Nanobody design against a bacterial multi-ubiquitin domain-containing protein

The target, a bacterial multi-ubiquitin domain-containing protein or one domain of it: MSENEKHPERLHIFVNRRRFDEGDGVKPEMTGREIAALVDTPADNAVIRFDSGPDKREIGIDESVHIKNGQHFLVTRKVVEGGNEPGTNRK

The starting nanobody: QVQLQESGGGLVQAGGSLRLSCKASGIFFGPRRFTWYRQAPGKERELVALITRYGDEITVDSVKGRFTISRDNVQNTVYLEMNNLKPEDTAVYYCNARNIGDEPRYWGQGTQVTVSS

Predicted complex (target, then binder):
């Protein structure tokens, strides 16, 4: 049984409720494109928002933001399979 | 058997360039993300750059503008182009492949890059 490896506290964030740290690509300044890359969402189809409080402001795909330890982000897709056709109604 | 094989390391003068290659066999190359890590003597392994299945990239600030990651899905190969090399880039460089969030991870044997001043 492997133990979790102990490390000094690392810069980490949560994207779509999953934890990412510096070993995953987290760094002190990240663009929306880079945040989306953590969860393998193509930049052309990504919407990135802060999700750490009531402010759900969108982060531009090339906008650089300062990463604070423990921040939460939400990445969603602009277009999902089956959901982008005009007039389609899921009932 | 899954194999990742790094190549292209060597001894180079400061300011020089190298291209590292990571050739993958025995895995489905297309759906995976690839990451270059490096480990200098006495230091922890650190991420250098990654490339997603869609070609999106993260490159750490210490090498941004000098190192470029790329992938060739036809040749099943990932590259790290390293320009303007500095002595602090001296390390063993490892290629790593995985699905996002999945185990197992696949590692190569590493390739030594030594940058002399």
């Amino acid at each position: 049984m492997s133990e979790n490896e102990k490390h000094p506290e690392r810069l980490h964030i949560f994207v779509n409720r999953r934890r990412f740290d510096e070993g995953d690509g987290v760094k002190p300044e990240m663009t929306g494109r880079e945040i989306a890359a953590l969860v393998d969402t193509p930049a052309d189809n990504a919407v990135i928002r802060f999700d750490s409080g009531p402010d759900k402001r969108e982060i531009g795909i090339d906008e650089s933001v300062h990463i604070k330890n423990g921040q939460h982000f939400l990445v969603t897709r602009k277009v999902v399979e089956g959901g982008n056709e005009p007039g389609t109604n899921r009932k | 058997q899954v194999q990742l094989q790094e190549s292209g390391g060597g001894l180079v003068q400061a300011g020089g360039s190298l291209r590292l290659s990571c050739k993958a066999s025995g895995i489905f190359f297309g759906p995976r993300r690839f990451t270059w890590y490096r480990q200098a003597p006495g230091k922890e392994r650190e991420l250098v750059a990654l490339i997603t299945r869609y070609g999106d990239e993260i490159t750490v600030d210490s090498v941004k503008g000098r190192f470029t990651i790329s992938r060739d899905n036809v040749q099943n190969t990932v590259y790290l182009e390293m320009n303007n090399l500095k002595p602090e880039d001296t390390a063993v460089y490892y290629c790593n492949a995985r699905n996002i969030g999945d185990e197992p991870r696949y590692w190569g044997q590493g390739t030594q890059v030594t940058v002399s001043s």

The site centered on a target helix carrying E34, A37 and L38, flanked by G23 to K27 on one side and the D40 to A43 loop on the other. The nanobody's CDR2 loop lay along the helix and the latter loop, while R33 in CDR1 hydrogen-bonded to the helix backbone and R98 in CDR3 formed a salt bridge with target D24. Framework residues Y37, L47 and D61 met the G23 to K27 stretch.

Numbering is sequential along each chain, not by an antibody scheme. All structures here were modeled, so every effect on binding is a prediction rather than a measurement.

Trial 1 made the changes R33→Q/R53→K/I58→V. Binder R33 had hydrogen-bonded to the backbone of target A37 and L38. In CDR2, R53 had rested on target D40, and I58 had nestled among target G25, K27, E34, A37 and L38. Predicted affinity decreased sharply, and no reliable binding pose emerged. Shortening the side chains at 33 and 58 may have loosened the hold on the helix, though the changes could not be judged separately.

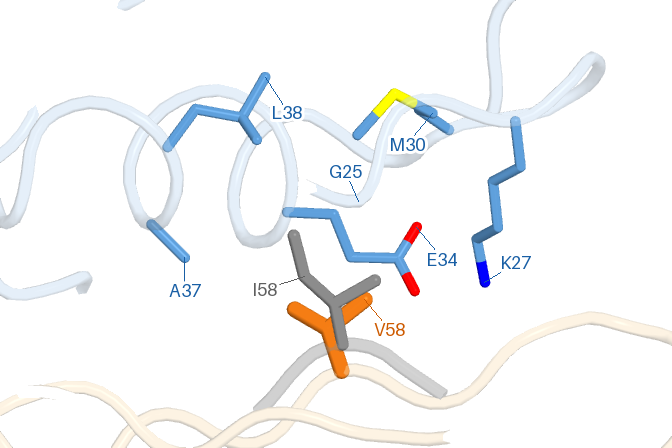
I58→V laid onto the earlier pose, with the old side chain gray, the new one orange and target residues, including K27, E34 and L38, blue. The close-ups each come from a single predicted structure, whose polar contacts are dashed; only those that persist from model to model count as bonds in the text.

Trial 2 combined T52→L/R53→K in CDR2, where the old residues had contacted target A37 and D40, respectively. The pair was predicted to destabilize the complex greatly, leaving its geometry uncertain. Since lysine kept the charge, crowding by leucine or loss of arginine's flat guanidinium group seemed a likelier cause than electrostatics.

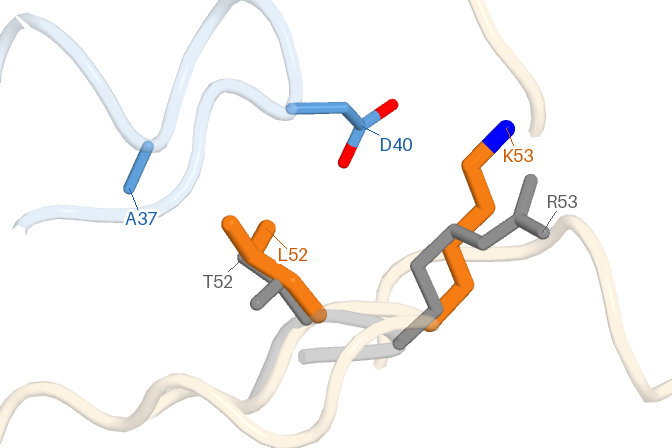
T52→L/R53→K beside target A37 and D40.

In trial 3, T52→R/E57→R replaced the threonine against target A37 and a CDR2 glutamate that grazed target E34. There was a large decrease in predicted affinity, and the nanobody could not be placed with confidence. Despite the acidic target residues nearby, arginine may have been too long for the threonine's space.

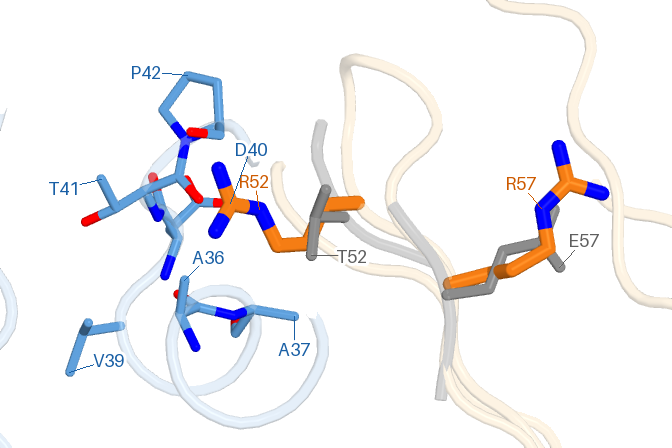
T52→R/E57→R laid onto the earlier pose, near target A37, D40 and P42.

Trial 4, R53→I/D56→V, changed the arginine on target D40 and a CDR2 aspartate hydrogen-bonded to the backbone of target A43. Predicted affinity fell steeply, with no dependable pose. Neither hydrophobic side chain could offer a hydrogen bond, which probably suited this polar loop poorly.

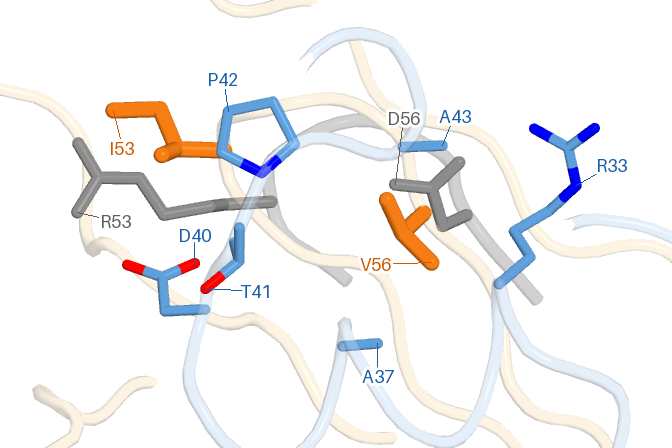
R53→I/D56→V with the target loop from D40 to A43.

Trial 5 paired T52→Q/G101→P, at the contact with target A37 and at a CDR3 glycine that brushed target R18. The changes were predicted to destabilize the complex strongly, and new contacts could not be assigned. Glutamine might have crowded the helix, or proline might have restricted a backbone shape that CDR3 needed.

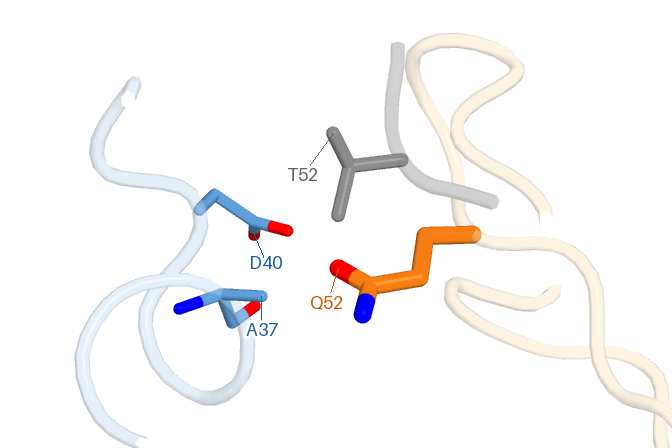
T52→Q next to target A37 and D40.

Trial 6 introduced R33→H/Y54→R. The arginine had bonded to the backbone of target A37 and L38, and the CDR2 tyrosine had lain against target D40 and P42. Predicted affinity decreased greatly, and the model found no convincing arrangement. Histidine probably lacked the reach for those backbone bonds, while arginine offered no aromatic ring to the proline.

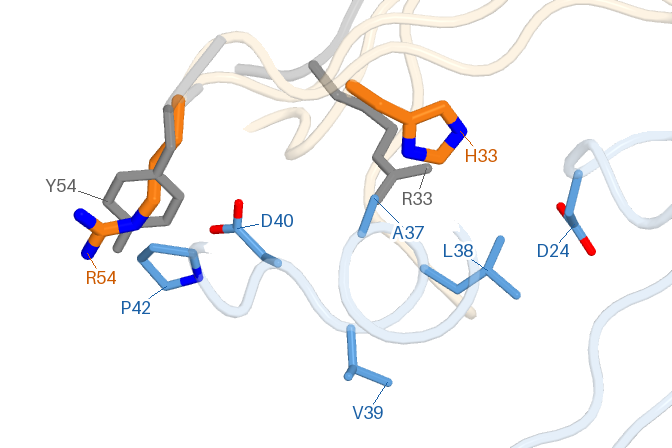
R33→H/Y54→R with target A37, L38, D40 and P42.

Trial 7, T52→M/Y54→R, altered the CDR2 contacts with target A37 and with target D40 and P42. A large drop in predicted affinity followed, without a trustworthy pose. Two long, flexible side chains may have been poor substitutes for a compact residue and a rigid ring.

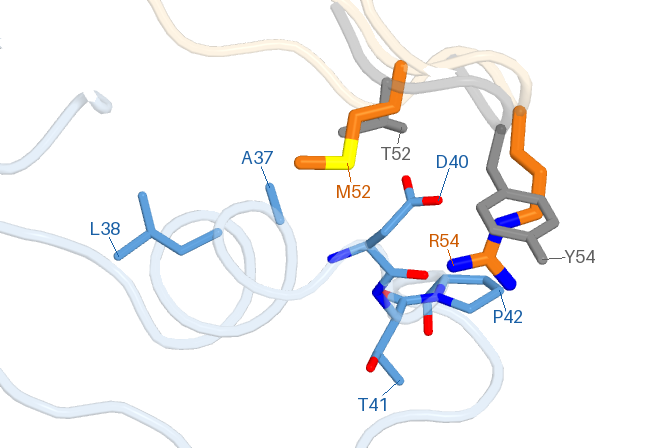
T52→M/Y54→R laid onto the earlier pose, beside target A37, D40 and P42.

In trial 8, Y54→I/G101→Q replaced the ring on target D40 and P42 and the glycine near target R18. This was predicted to destabilize the complex severely, and the binding mode was unresolved. Isoleucine is hydrophobic but has no flat face, so shape may have mattered at 54, although the glutamine could also have contributed.

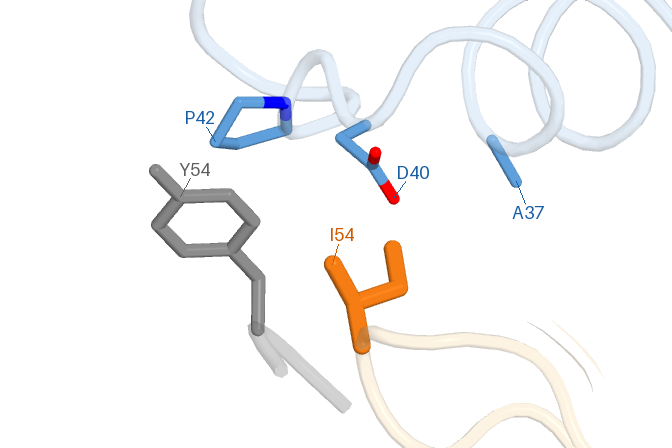
Y54→I near target A37, D40 and P42.

Trial 9 made L50→K/Y54→I. L50 in CDR2 had only skimmed target D24 and G25, whereas Y54 had covered target D40 and P42. Predicted affinity decreased markedly, and no reliable pose showed whether lysine reached target D24. Loss of the ring, shared with the previous trial, was a plausible cause, as was the cost of partly burying a charge.

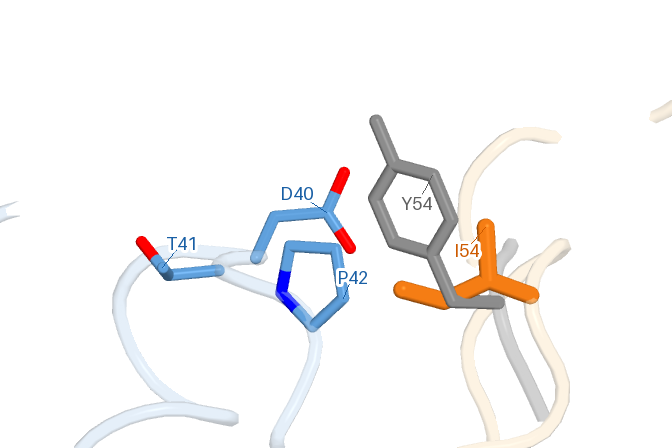
Y54→I laid onto the earlier pose, against target D40, T41 and P42.

Trial 10 combined R33→G/D56→Y/I58→A. The first two residues had bonded to the target backbone, at A37 and L38 and at A43, and the third had filled the space between target K27 and the helix. The set was predicted to destabilize the complex heavily, with no clear docking. Glycine and alanine likely removed too much of the interface for a tyrosine elsewhere to make up.

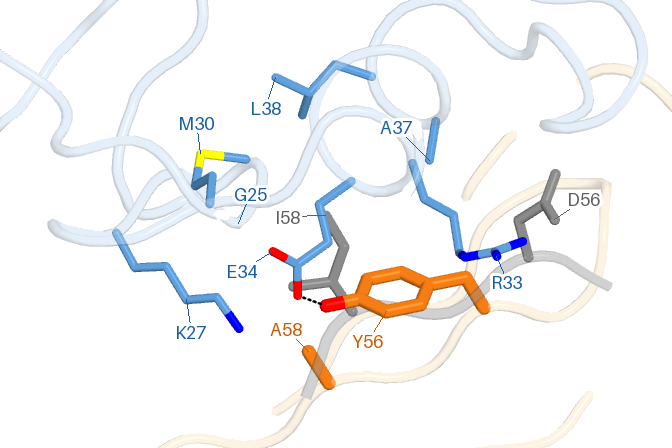
D56→Y/I58→A with target K27, E34, A37 and L38.

Trial 11, Y54→R/I100→Y, changed two neighbors of target D40: the tyrosine that also met target P42, and a CDR3 isoleucine that also met target V39. Predicted affinity dropped far below that of the best design so far, and the pose was uncertain. Every variant with arginine at 54 had now fared badly, suggesting that a charge complementary to target D40 could not replace the ring.

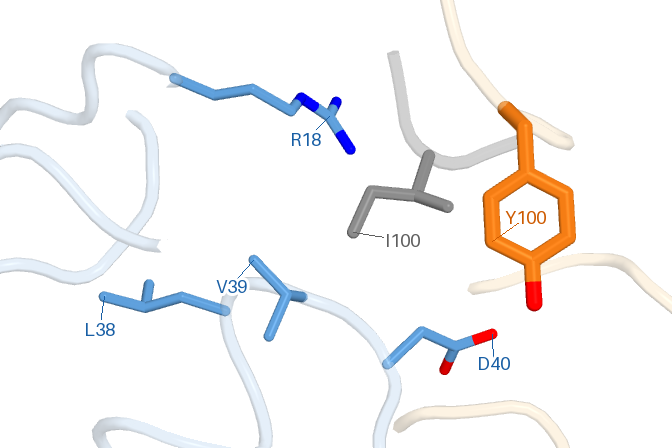
I100→Y laid onto the earlier pose, near target R18, V39 and D40.

Trial 12 made R53→N/Y54→K/D56→M, at the residues facing target D40, P42 and A43. The decrease in predicted affinity was large, and no credible interface was modeled. Altering so many of the contacts with that loop at once may have left this edge of the site unanchored.

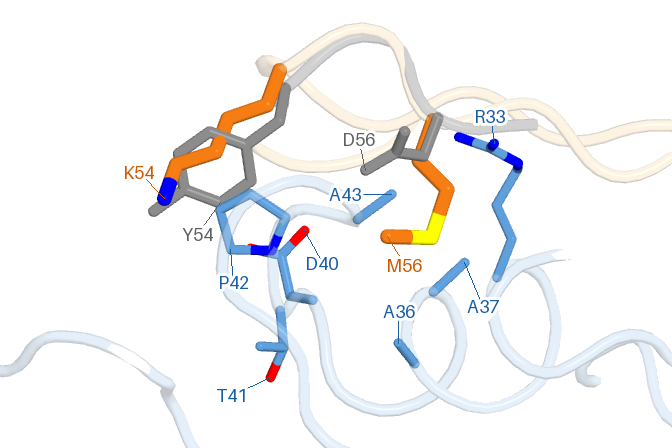
Y54→K/D56→M laid onto the earlier pose, along target D40 to A43.

In trial 13, T52→I/R53→V/D56→W replaced the partners of target A37, D40 and A43. These changes were predicted to destabilize the complex greatly, and the nanobody's placement was unreliable. Every replacement for T52 had been larger than threonine, consistent with a tight space, but none had been tested alone.

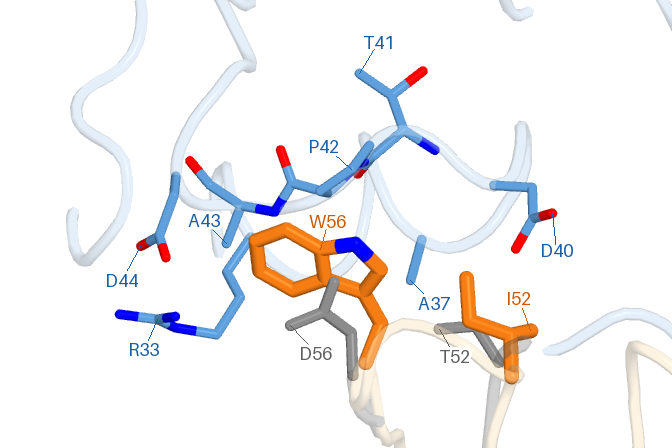
T52→I/D56→W laid onto the earlier pose, near target A37, D40 and A43.

Trial 14 paired R32→Y/E57→T. R32 in CDR1 had made no persistent target contact, and E57 had only grazed target E34. Predicted affinity increased, and both changes were carried forward in a new best design so far. Y32 still had no steady partner and T57 still grazed target E34, while binder R53 and I100 lost their packing on target D40 and V39, respectively. The contacts did not explain the gain, which may have come from the conformation of the nanobody's own loops.

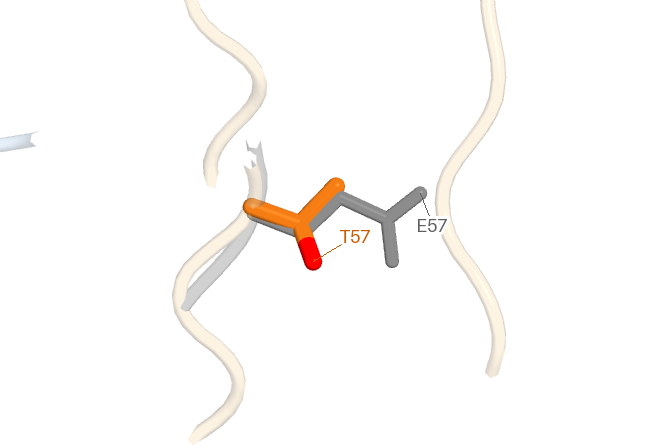
E57→T, with no target residue close enough to be drawn.

Trial 15 added I100→L/G101→D/E103→P in CDR3, where none of the three old residues steadily touched the target in the best design so far. The combination was predicted to stabilize the complex, and all three changes were kept. L100 lay against target V39 and D40, and its backbone hydrogen-bonded to target R18. D101 brushed that arginine, and P103 had no lasting contact.

Elsewhere, binder R105 gained a salt bridge with target D24, Y37 settled against target G23 and R53 returned to target D40, although framework E44 lost its salt bridge with target R10. Such scattered effects suggested that CDR3 had reseated, perhaps helped by leucine's shape and proline's stiffness, but no single change could take the credit.

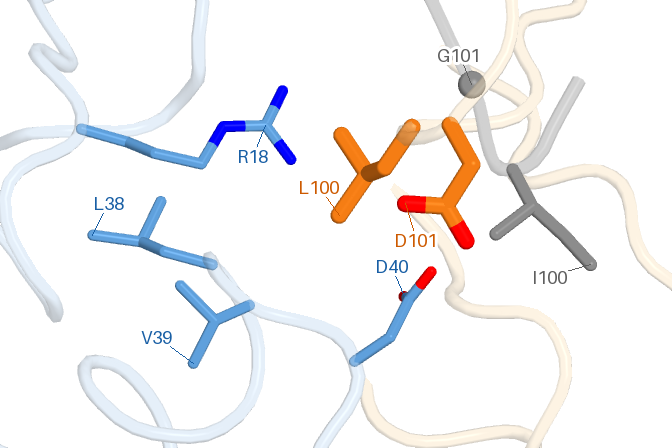
I100→L/G101→D with target R18, L38, V39 and D40.

Trial 16 applied Y54→L/L100→I to that design. The tyrosine had covered target D40 and P42, and the leucine had engaged target R18, V39 and D40. Predicted affinity decreased sharply. L54 kept target D40 but lost P42, and binder R53 also came off target D40. I100 lay against target R18 and F20, without the backbone hydrogen bond. Both the missing ring and the branch close to the backbone at 100 may have weakened the fit around target D40.

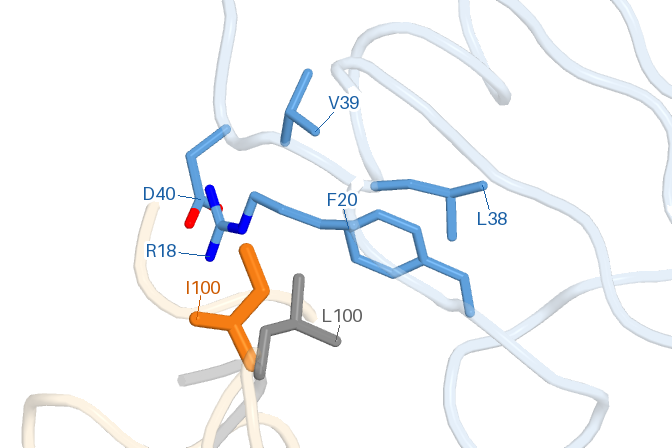
L100→I near target R18, F20, V39 and D40, with the old binder laid onto the new pose.

Trial 17 made R53→Y/Y54→F/T57→S. R53 had rested on target D40, Y54 on target D40 and P42, and T57 lightly on target E34. The changes were predicted to destabilize the complex, though less severely than those of the previous trial, and were not kept. F54 preserved both of tyrosine's contacts, supporting a role for the ring. Y53 found no steady partner, and binder R105 lost its salt bridge with target D24, losses that may have outweighed a new contact between L100 and target F20.

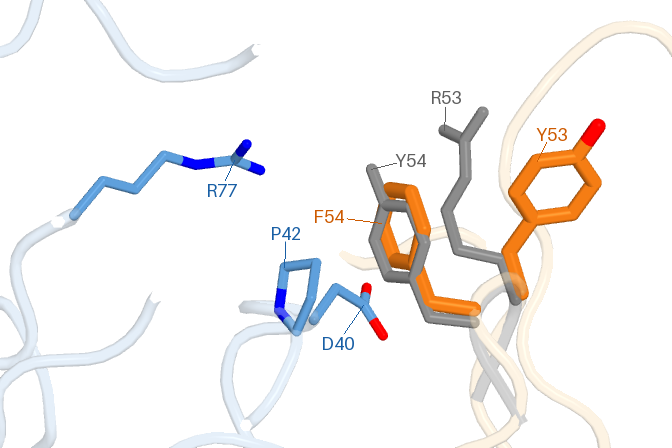
R53→Y/Y54→F with target D40, P42 and R77.

In trial 18, R53→H/L100→V replaced the arginine on target D40 and the leucine that met target R18, V39 and D40. Predicted affinity fell by a wide margin. H53 scarcely reached target D40, and V100 retained that contact but lost target V39 and the backbone bond to target R18. Both side chains were probably too short, and valine shares isoleucine's branch next to the backbone.

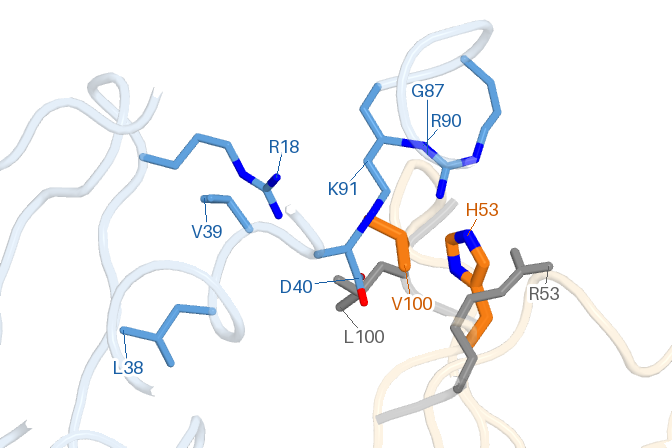
R53→H/L100→V with target residues including R18, V39 and D40.

Trial 19 paired D56→L/I58→P. By then D56 only skimmed target A37 and T41 to A43, while I58 still sat among target G25, K27, E34, A37 and L38. The pair was predicted to destabilize the complex strongly, and no pose could be trusted. Like valine and alanine, proline probably underfilled the isoleucine's space, and it may also have distorted the backbone beside binder T59, which had hydrogen-bonded to target K27.

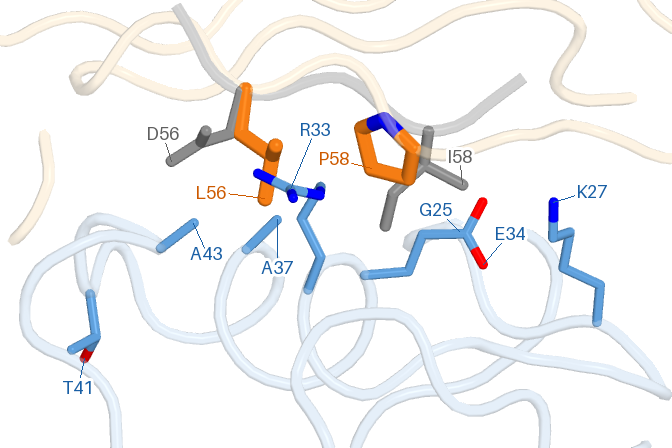
D56→L/I58→P laid onto the earlier pose, near target K27, E34, A37 and A43.

The best design overall came from trial 15 and carried R32→Y/E57→T/I100→L/G101→D/E103→P. Its predicted affinity was far higher than that of the starting nanobody, and its interface was modeled with confidence.

The final sequence: QVQLQESGGGLVQAGGSLRLSCKASGIFFGPYRFTWYRQAPGKERELVALITRYGDTITVDSVKGRFTISRDNVQNTVYLEMNNLKPEDTAVYYCNARNLDDPPRYWGQGTQVTVSS

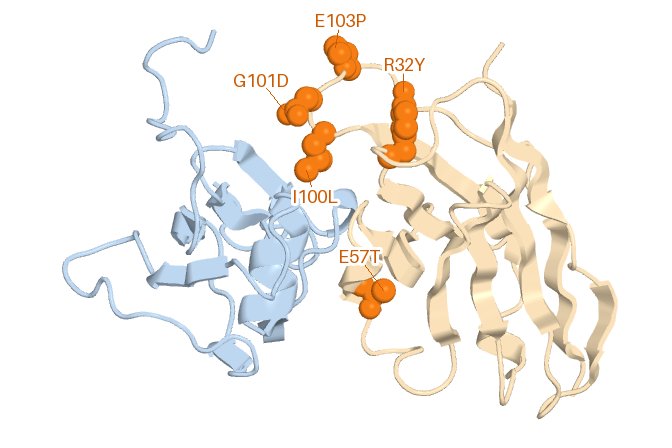
The whole final complex, with the target pale blue, the binder pale orange and the side chains that differ from the start as orange spheres.

Against this target, the predictions favored keeping the original hold on the helix. That meant arginine at binder position 33, long enough to bond to the backbone of target A37 and L38 and pair with target D40, a compact threonine at 52, and isoleucine at 58 to fill the space beside target K27. At target D40 and P42, they favored arginine at 53 and an aromatic ring at 54, tyrosine in the best design. On the other flank, binder Y37 and L47 supplied packing, D61 paired with target K27, and R98 and R105 paired with target D24.

The predicted gains came from changing positions with little steady contact. At 100, the favored residue was leucine, which reached target V39 and D40 while its backbone bonded to target R18. Because changes always came in groups, each positional preference remained an inference. With that limit, the predictions favored avoiding bulk at 52, smaller side chains at 33 and 58, replacement of the arginine at 53, nonaromatic residues at 54, and branching next to the backbone at 100.